Interviewer: How does a nanobody grip a surface where exposed hydrophobic side chains sit among small polar ones? That is the problem on this BIG2 domain-containing protein from a Marinimicrobia bacterium.

The target: MKYLKIYLYLPFLLSSLFLSCEDKNASYIQVPSSIVITPVNSILKPNESIQLYSLVIDKNNSKIDEPEVVWSSTNELVASVNQKGLVTTKSKGSVTIIATVGTIQGMAEIVVSTTRRRVLSEMFTSST

The starting nanobody: EVQLVESGGGLVQAGGSLRLSCVASGITSGLDHAAWYRQPPGNERDWVATIFGTLTVYADSVKGRFTVSRDNAKNTLYLQMNSLEPEDTATYYCWDDSERIWGQGTLVTVSS

Predicted starting complex, target first:
């Protein structure tokens, strides 16, 4: 009885194993599809730091462990980022921090400010 | 239209607990990628916690005390806040990344 059930399943399993075995690198090498950065919005003063976290997702909606993420800043004079995602602010302004894996990018916004009045007002009045 | 409405804020003694809710209305992605932020009086809005699918990430200042969760059937994001401290006093906001919108906020005051 148990052997008959096993034989009935084998054709499907062999078909799946063939695809996995024949194209092992494509199956096991996760292809990046998107990058999620958190926090996506940060407001800091000059000479402060914040750690950004990246989550790299493949086309199968699975997390990629130990991706080779390259971090960059669109304006190093406003804020810099190291290769572990630690942002260090320098001067007043706005900057985008970019995490890149191949051609896939994720982005976070950093505002470096000595005042909060304008940013808070815009956040409350710009909904819907 | 699409909006986020926070609730559950109030006055609580230090060491106490509160649970905040953020209800999404309109057609949204179901808060699959969402976050809590807080704005202490006179300060910048700070990140508190993020949820993405089943993954959660917390600011160091709240790890072990705060828990973010989601109820997809109710389109609601929660923040369970335990062992509250006076420095947790802030207006708390939820953020939805798919719609790129903020809620209106709910005030939490922690008295010593």
């Amino acid at each position: 009885m148990k052997y008959l059930k096993i034989y009935l399943y084998l054709p499907f399993l062999l078909s799946s194993l063939f695809l996995s075995c024949e194209d092992k690198n494509a199956s096991y090498i996760q292809v990046p599809s998107s990058i999620v950065i958190t926090p996506v919005n940060s407001i800091l003063k000059p000479n402060e730091s914040i750690q950004l976290y990246s989550l790299v997702i493949d086309k199968n909606n699975s997390k990629i462990d130990e991706p080779e993420v390259v971090w960059s800043s669109t304006n190093e004079l406003v804020a810099s980022v190291n290769q572990k995602g630690l942002v260090t602010t320098k001067s007043k302004g706005s900057v985008t921090i970019i995490a890149t894996v191949g051609t896939i990018q994720g982005m976070a916004e950093i505002v470096v400010s000595t005042t909060r009045r304008r940013v808070l007002s815009e956040m409350f009045t710009s909904s819907t | 239209e699409v909006q986020l409405v926070e609730s559950g804020g109030g006055l609580v003694q230090a060491g106490g607990s509160l649970r905040l809710s953020c209800v999404a209305s309109g057609i949204t992605s179901g808060l699959d990628h969402a976050a809590w932020y807080r704005q202490p009086p006179g300060n910048e809005r700070d990140w508190v916690a993020t949820i993405f699918g089943t993954l959660t990430v917390y600011a160091d200042s709240v790890k072990g005390r705060f828990t973010v969760s989601r109820d997809n059937a109710k389109n609601t994001l929660y923040l369970q806040m335990n062992s509250l401290e006076p420095e947790d006093t802030a207006t708390y906001y939820c953020w939805d990344d798919s719609e790129r919108i903020w809620g209106q906020g709910t005030l939490v005051t922690v008295s010593s």

Designer: All structures and outcomes here are computed, not measured. Numbering runs sequentially along each chain, without an antibody scheme. Initially, binder Trp47, Thr50, Phe52, Leu55 and Val57 lie against the target's strands, while binder Tyr37 and Trp95 meet target Asn41 and Val40.

Interviewer: Would Val57Leu in CDR2 hurt binding?

Designer: Yes, it's predicted to hurt. Both side chains touch target Thr38 and Tyr53, so leucine finds no new partner. Compact valine may simply fit better.

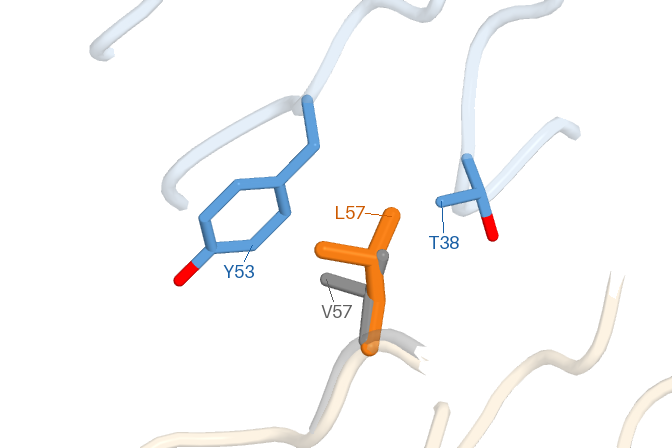
Val57Leu beside target Thr38 and Tyr53, with the old side chain gray, the new orange and target residues blue. Here and below, any dashes link polar atoms that lie close in one sampled model; the discussion ignores those that don't recur across predictions.

Interviewer: Is Phe52Ile, also in CDR2, favourable?

Designer: It's predicted to be neutral. Isoleucine keeps target Val36 and Leu55 but loses the ring's contact with Ile57. An aliphatic side chain apparently covers enough of this hydrophobic patch.

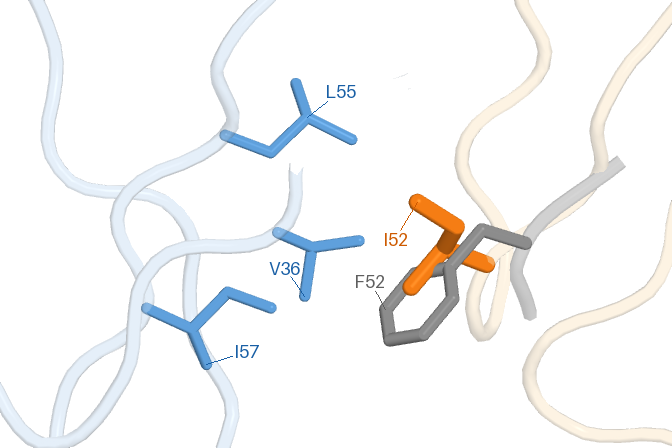
Phe52Ile beside target Val36, Leu55 and Ile57.

Interviewer: Does Thr50Tyr in CDR2 reduce the hold?

Designer: Yes, the predicted hold is greatly reduced. Threonine nestles against target Thr38 and hydrogen-bonds to it. With tyrosine no reliable pose emerges, perhaps because the large ring cannot reproduce that close polar fit.

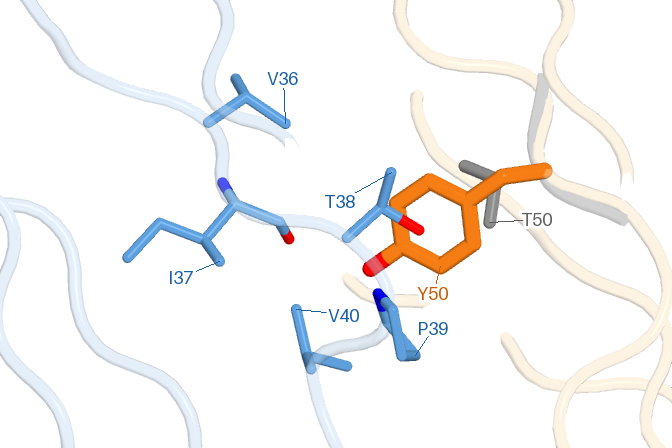
Thr50Tyr laid onto the earlier pose, near target Val36 through Val40.

Interviewer: Does Leu55Phe in the binder's CDR2 damage the interface?

Designer: No, predicted binding benefits. The leucine touches only the target's own Leu55, whereas phenylalanine also reaches target Ile57 and Lys63, plausibly burying more nonpolar surface. This mutant becomes the working design.

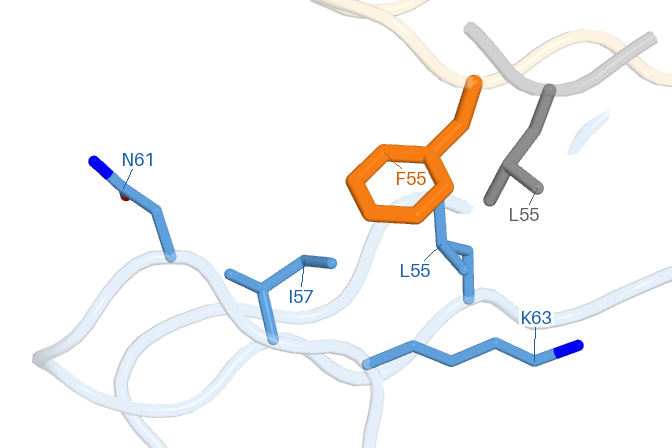
Leu55Phe beside target Leu55, Ile57, Asn61 and Lys63.

Interviewer: Would Asp97Leu in CDR3 hurt?

Designer: Yes, it's predicted to hurt badly. Aspartate only grazes target Val40, and leucine rests against it, which sounds attractive. But the pose shifts: binder Phe52 picks up target Ile57, while binder His33 loses target Val36. The new contact may come at the expense of the overall fit.

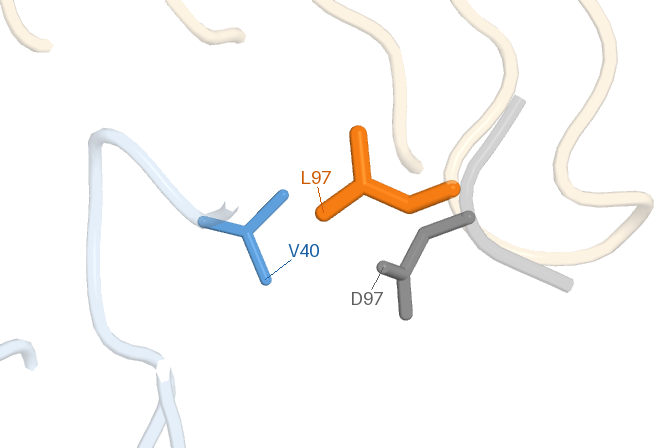
Asp97Leu beside target Val40.

Interviewer: Is Ile101Thr in CDR3 favourable?

Designer: Neither favourable nor harmful, by prediction. Neither residue makes lasting contact with the target, which probably explains the tolerance, although binder Phe52 gains target Ile57. Ile101 stays.

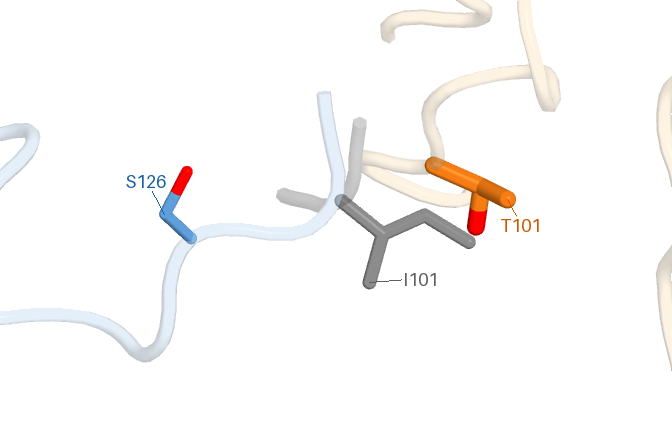
Ile101Thr with target Ser126.

Interviewer: Does Thr50Ile/Phe52Tyr reduce the hold?

Designer: Yes, the modelled hold drops sharply. In the working design, Thr50 hydrogen-bonds to target Thr38 and Phe52 touches target Val36. The mutant has no dependable pose. Losing the threonine hydroxyl is a suspect, but this pair alone cannot assign blame.

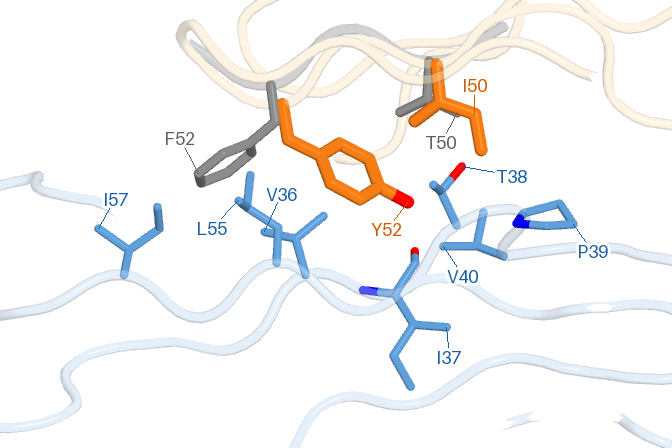
Thr50Ile/Phe52Tyr laid onto the earlier pose, near target Val36, Thr38, Leu55 and Ile57.

Interviewer: Does Thr50Glu/Trp95Leu damage the interface?

Designer: Yes, predicted binding suffers heavily. The binder adopts a different pose, with Glu50 forming a salt bridge to target Lys63 instead of the hydrogen bond to Thr38. In CDR3, Leu95 loses tryptophan's contact with target Val40. The charge pair apparently cannot compensate, and either mutation could be responsible.

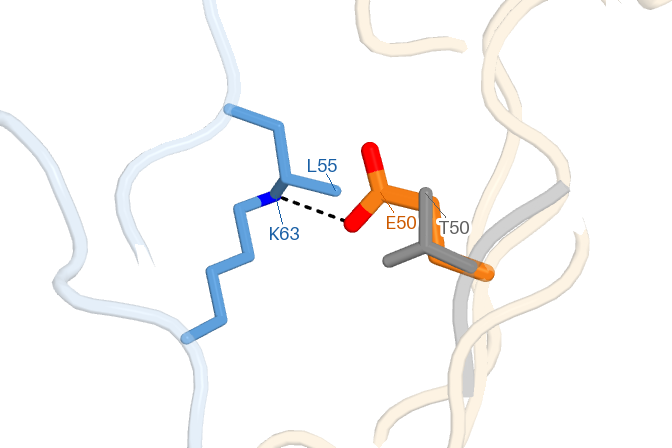
Thr50Glu with target Leu55 and Lys63, the old binder laid onto the new pose.

Interviewer: Would Phe52Leu/Val57Pro hurt?

Designer: Yes, it's expected to hurt. Leu52 keeps target Val36 and adds Leu55, and Pro57 still meets target Thr38 and Tyr53. Yet the pose shifts, and the framework pays: binder Trp47 loses its hydrogen bond and packing with target Thr38, and binder Tyr37 its packing with Asn41. Proline might strain the backbone, but it isn't tested alone.

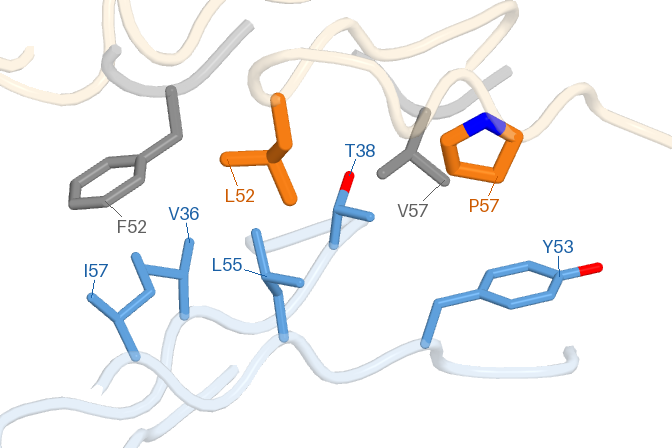
Phe52Leu/Val57Pro beside target Val36, Thr38, Tyr53, Leu55 and Ile57.

Interviewer: Is Thr50Ile by itself favourable?

Designer: No, it's predicted to be strongly unfavourable, with no convincing pose. Isoleucine branches like threonine but is larger and cannot hydrogen-bond to target Thr38. This mutation is enough to account for the Thr50Ile/Phe52Tyr result, and suggests the position needs something small and polar.

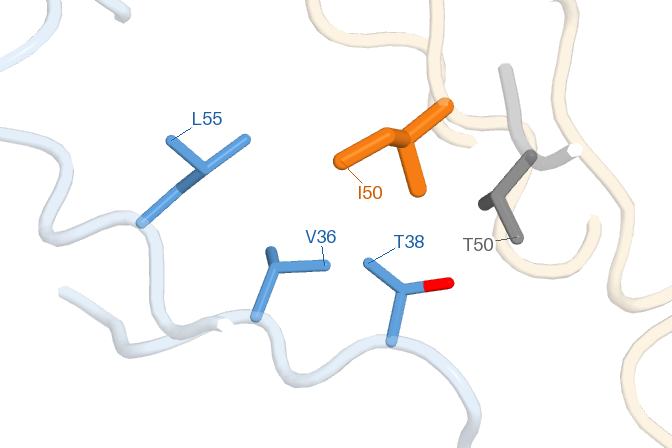
Thr50Ile near target Val36, Thr38 and Leu55.

Interviewer: Does Phe52Tyr alone reduce the hold?

Designer: No, the computed hold is about the same. Tyrosine touches target Leu55 and Ile57 as well as phenylalanine's partner, Val36, so additional contacts need not bring a gain. Phe52 stays.

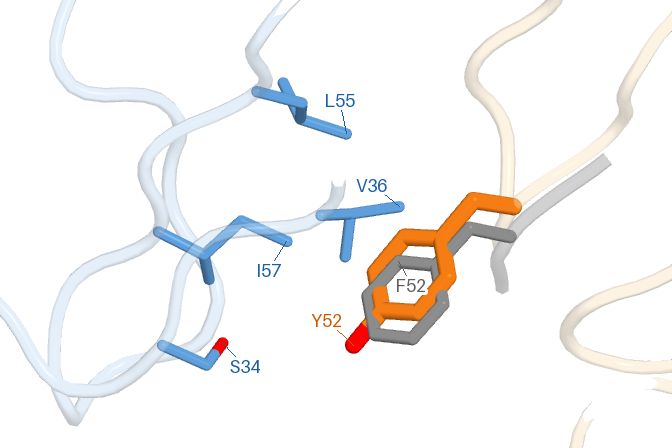
Phe52Tyr beside target Ser34, Val36, Leu55 and Ile57.

Interviewer: Does Phe52Ile/Arg100Gln damage the interface?

Designer: Yes, binding is predicted to suffer severely. Before, Phe52 lies on target Val36, and CDR3's Arg100 merely brushes target Asn41 and Glu109. Afterwards the pose is uncertain. Losing a positive charge near that glutamate could matter, but Phe52Ile was neutral only before Leu55Phe, so neither mutation is cleared.

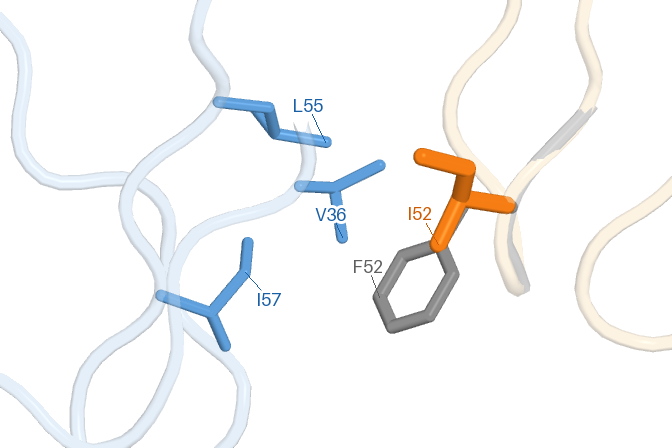
Phe52Ile laid onto the earlier pose, near target Val36, Leu55 and Ile57.

Interviewer: Would Phe52Tyr/Asp97Ile hurt?

Designer: Yes, the prediction is weaker binding. Tyr52 again spans target Val36, Leu55 and Ile57, and Ile97 settles onto Val40. However, binder His33 loses target Val36, and binder Tyr37 stops packing against Asn41. Since Phe52Tyr alone is neutral, Asp97Ile is the likelier cause, echoing leucine there.

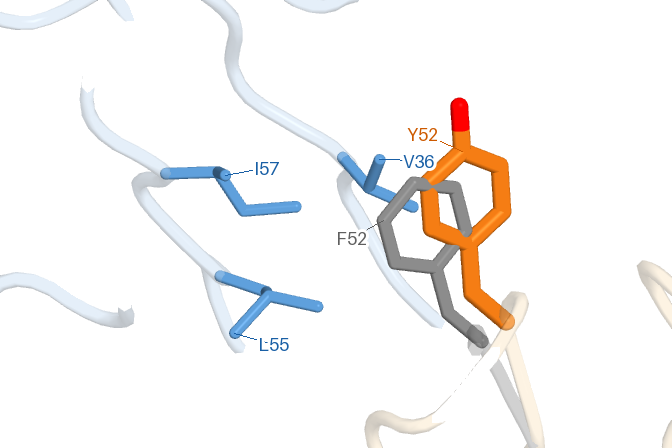
Phe52Tyr beside target Val36, Leu55 and Ile57.

Interviewer: Is His33Phe/Phe55Tyr favourable?

Designer: Yes, it's predicted to be favourable. In CDR1, Phe33 keeps histidine's contact with target Val36, using a less polar ring. Tyr55 gives up target Leu55 and Ile57 but stays against Lys63 and hydrogen-bonds to its backbone. Binder Phe52 gains target Ile57, while Trp47 stops packing against Thr38. Either mutation could supply the benefit, and both enter the working design.

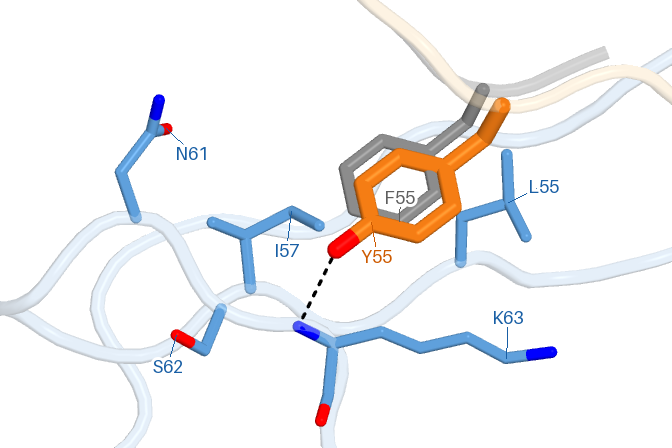
Phe55Tyr beside target Leu55, Ile57, Asn61, Ser62 and Lys63.

Interviewer: Does Phe33Gly reduce the hold?

Designer: Yes, the predicted hold is much weaker. Glycine loses the contact with target Val36, and binder Tyr55 picking up target Leu55 doesn't make up for it. The ring seems valuable as cover for the valine, though glycine may also loosen the loop.

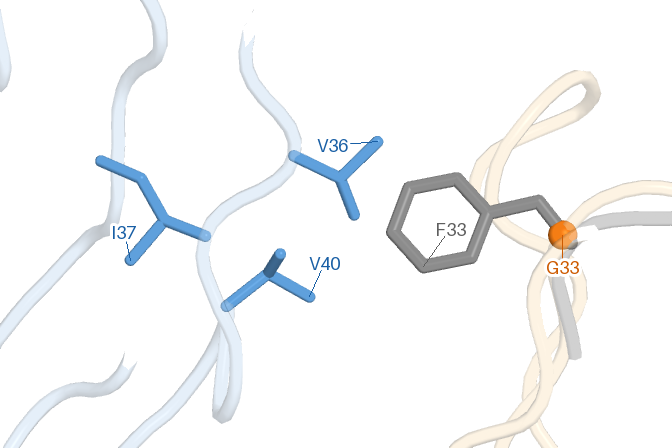
Phe33Gly near target Val36, Ile37 and Val40.

Interviewer: Does Phe33His/Val57Thr damage the interface?

Designer: Yes, modelled binding suffers greatly. His33 still touches target Val36, but Thr57 keeps only Thr38 and loses Tyr53. Binder Trp47 also trades Tyr53 for Thr38, and although Tyr55 gains target Leu55, Thr50 loses its hydrogen bond. A polar group at 57 may unsettle this cluster, but histidine's share is unknown.

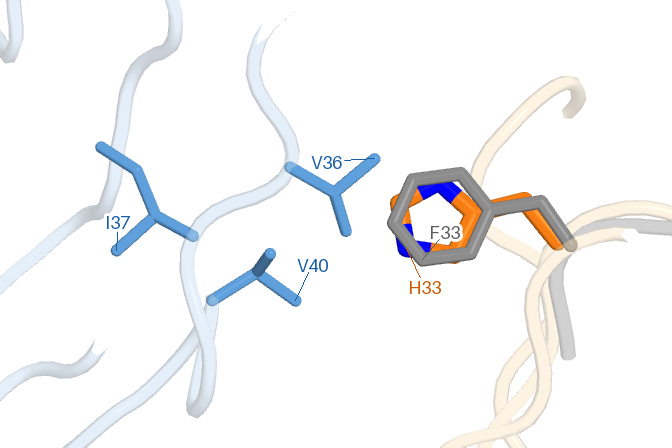
Phe33His near target Val36, Ile37 and Val40.

Interviewer: Would Phe52Met/Val57Ala hurt?

Designer: Yes, it's predicted to hurt considerably, leaving no trustworthy pose. Phe52 covers target Val36, Leu55 and Ile57, and Val57 covers Thr38 and Tyr53. Flexible methionine and tiny alanine may together leave too little firm packing.

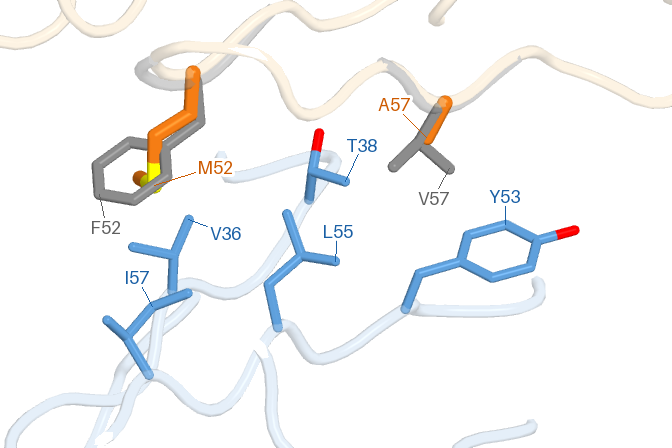
Phe52Met/Val57Ala laid onto the earlier pose, near target Val36, Thr38, Tyr53, Leu55 and Ile57.

Interviewer: Is Phe52Leu/Asp97Glu favourable?

Designer: No, it's computed to be very unfavourable. Leu52 retains target Val36 and Leu55 but loses Ile57, Glu97 presses on Val40, and binder Tyr55 gains target Leu55. A charge against valine could be costly, but these modest contact changes don't explain so large a drop.

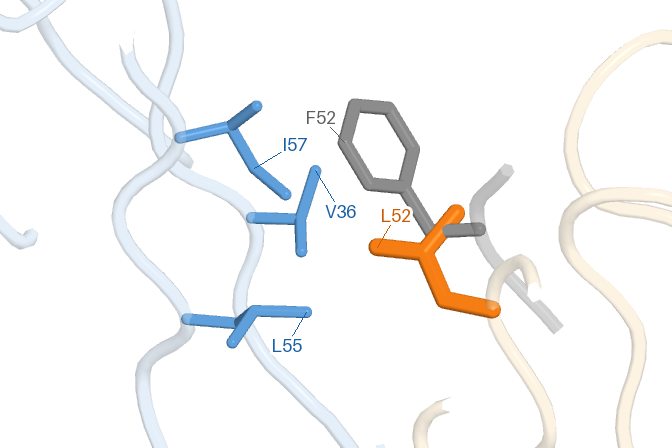
Phe52Leu beside target Val36, Leu55 and Ile57.

Interviewer: Which design comes out best overall?

Designer: The one carrying His33Phe/Leu55Tyr, reached by way of Phe55. It is predicted to bind far better than the start, with moderate confidence in its interface.

Its sequence: EVQLVESGGGLVQAGGSLRLSCVASGITSGLDFAAWYRQPPGNERDWVATIFGTYTVYADSVKGRFTVSRDNAKNTLYLQMNSLEPEDTATYYCWDDSERIWGQGTLVTVSS

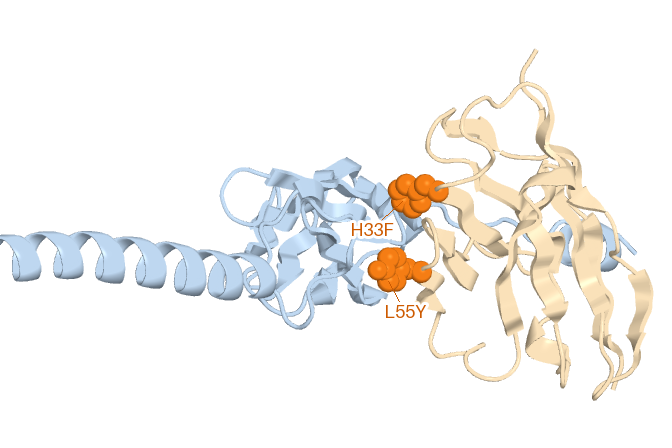
The whole final complex, target pale blue and binder pale orange, with side chains that differ from the start as orange spheres.

Interviewer: What does this target want from a binder?

Designer: The predictions favour hydrophobic cover around a small polar anchor. That anchor is binder Thr50, hydrogen-bonded to target Thr38, with compact Val57 against Thr38 and Tyr53. They favour a ring at binder 33 over target Val36, and a sizeable hydrophobic residue at 52 across Val36, Leu55 and Ile57, where phenylalanine and tyrosine fare alike. Binder 55 suits an aromatic reaching target Lys63, with tyrosine able to bond to its backbone.

Around these, the best design keeps Trp47 on target Pro39 and Tyr53, Trp95 on Val40, Tyr37 and Trp102 on Asn41, and Glu44 on Ile43, though none is tested alone. The predictions discourage bulk at binder 50, glycine at 33, replacing Val57, and swapping Asp97 for a longer side chain against target Val40. A new contact is worth little if it unseats the others.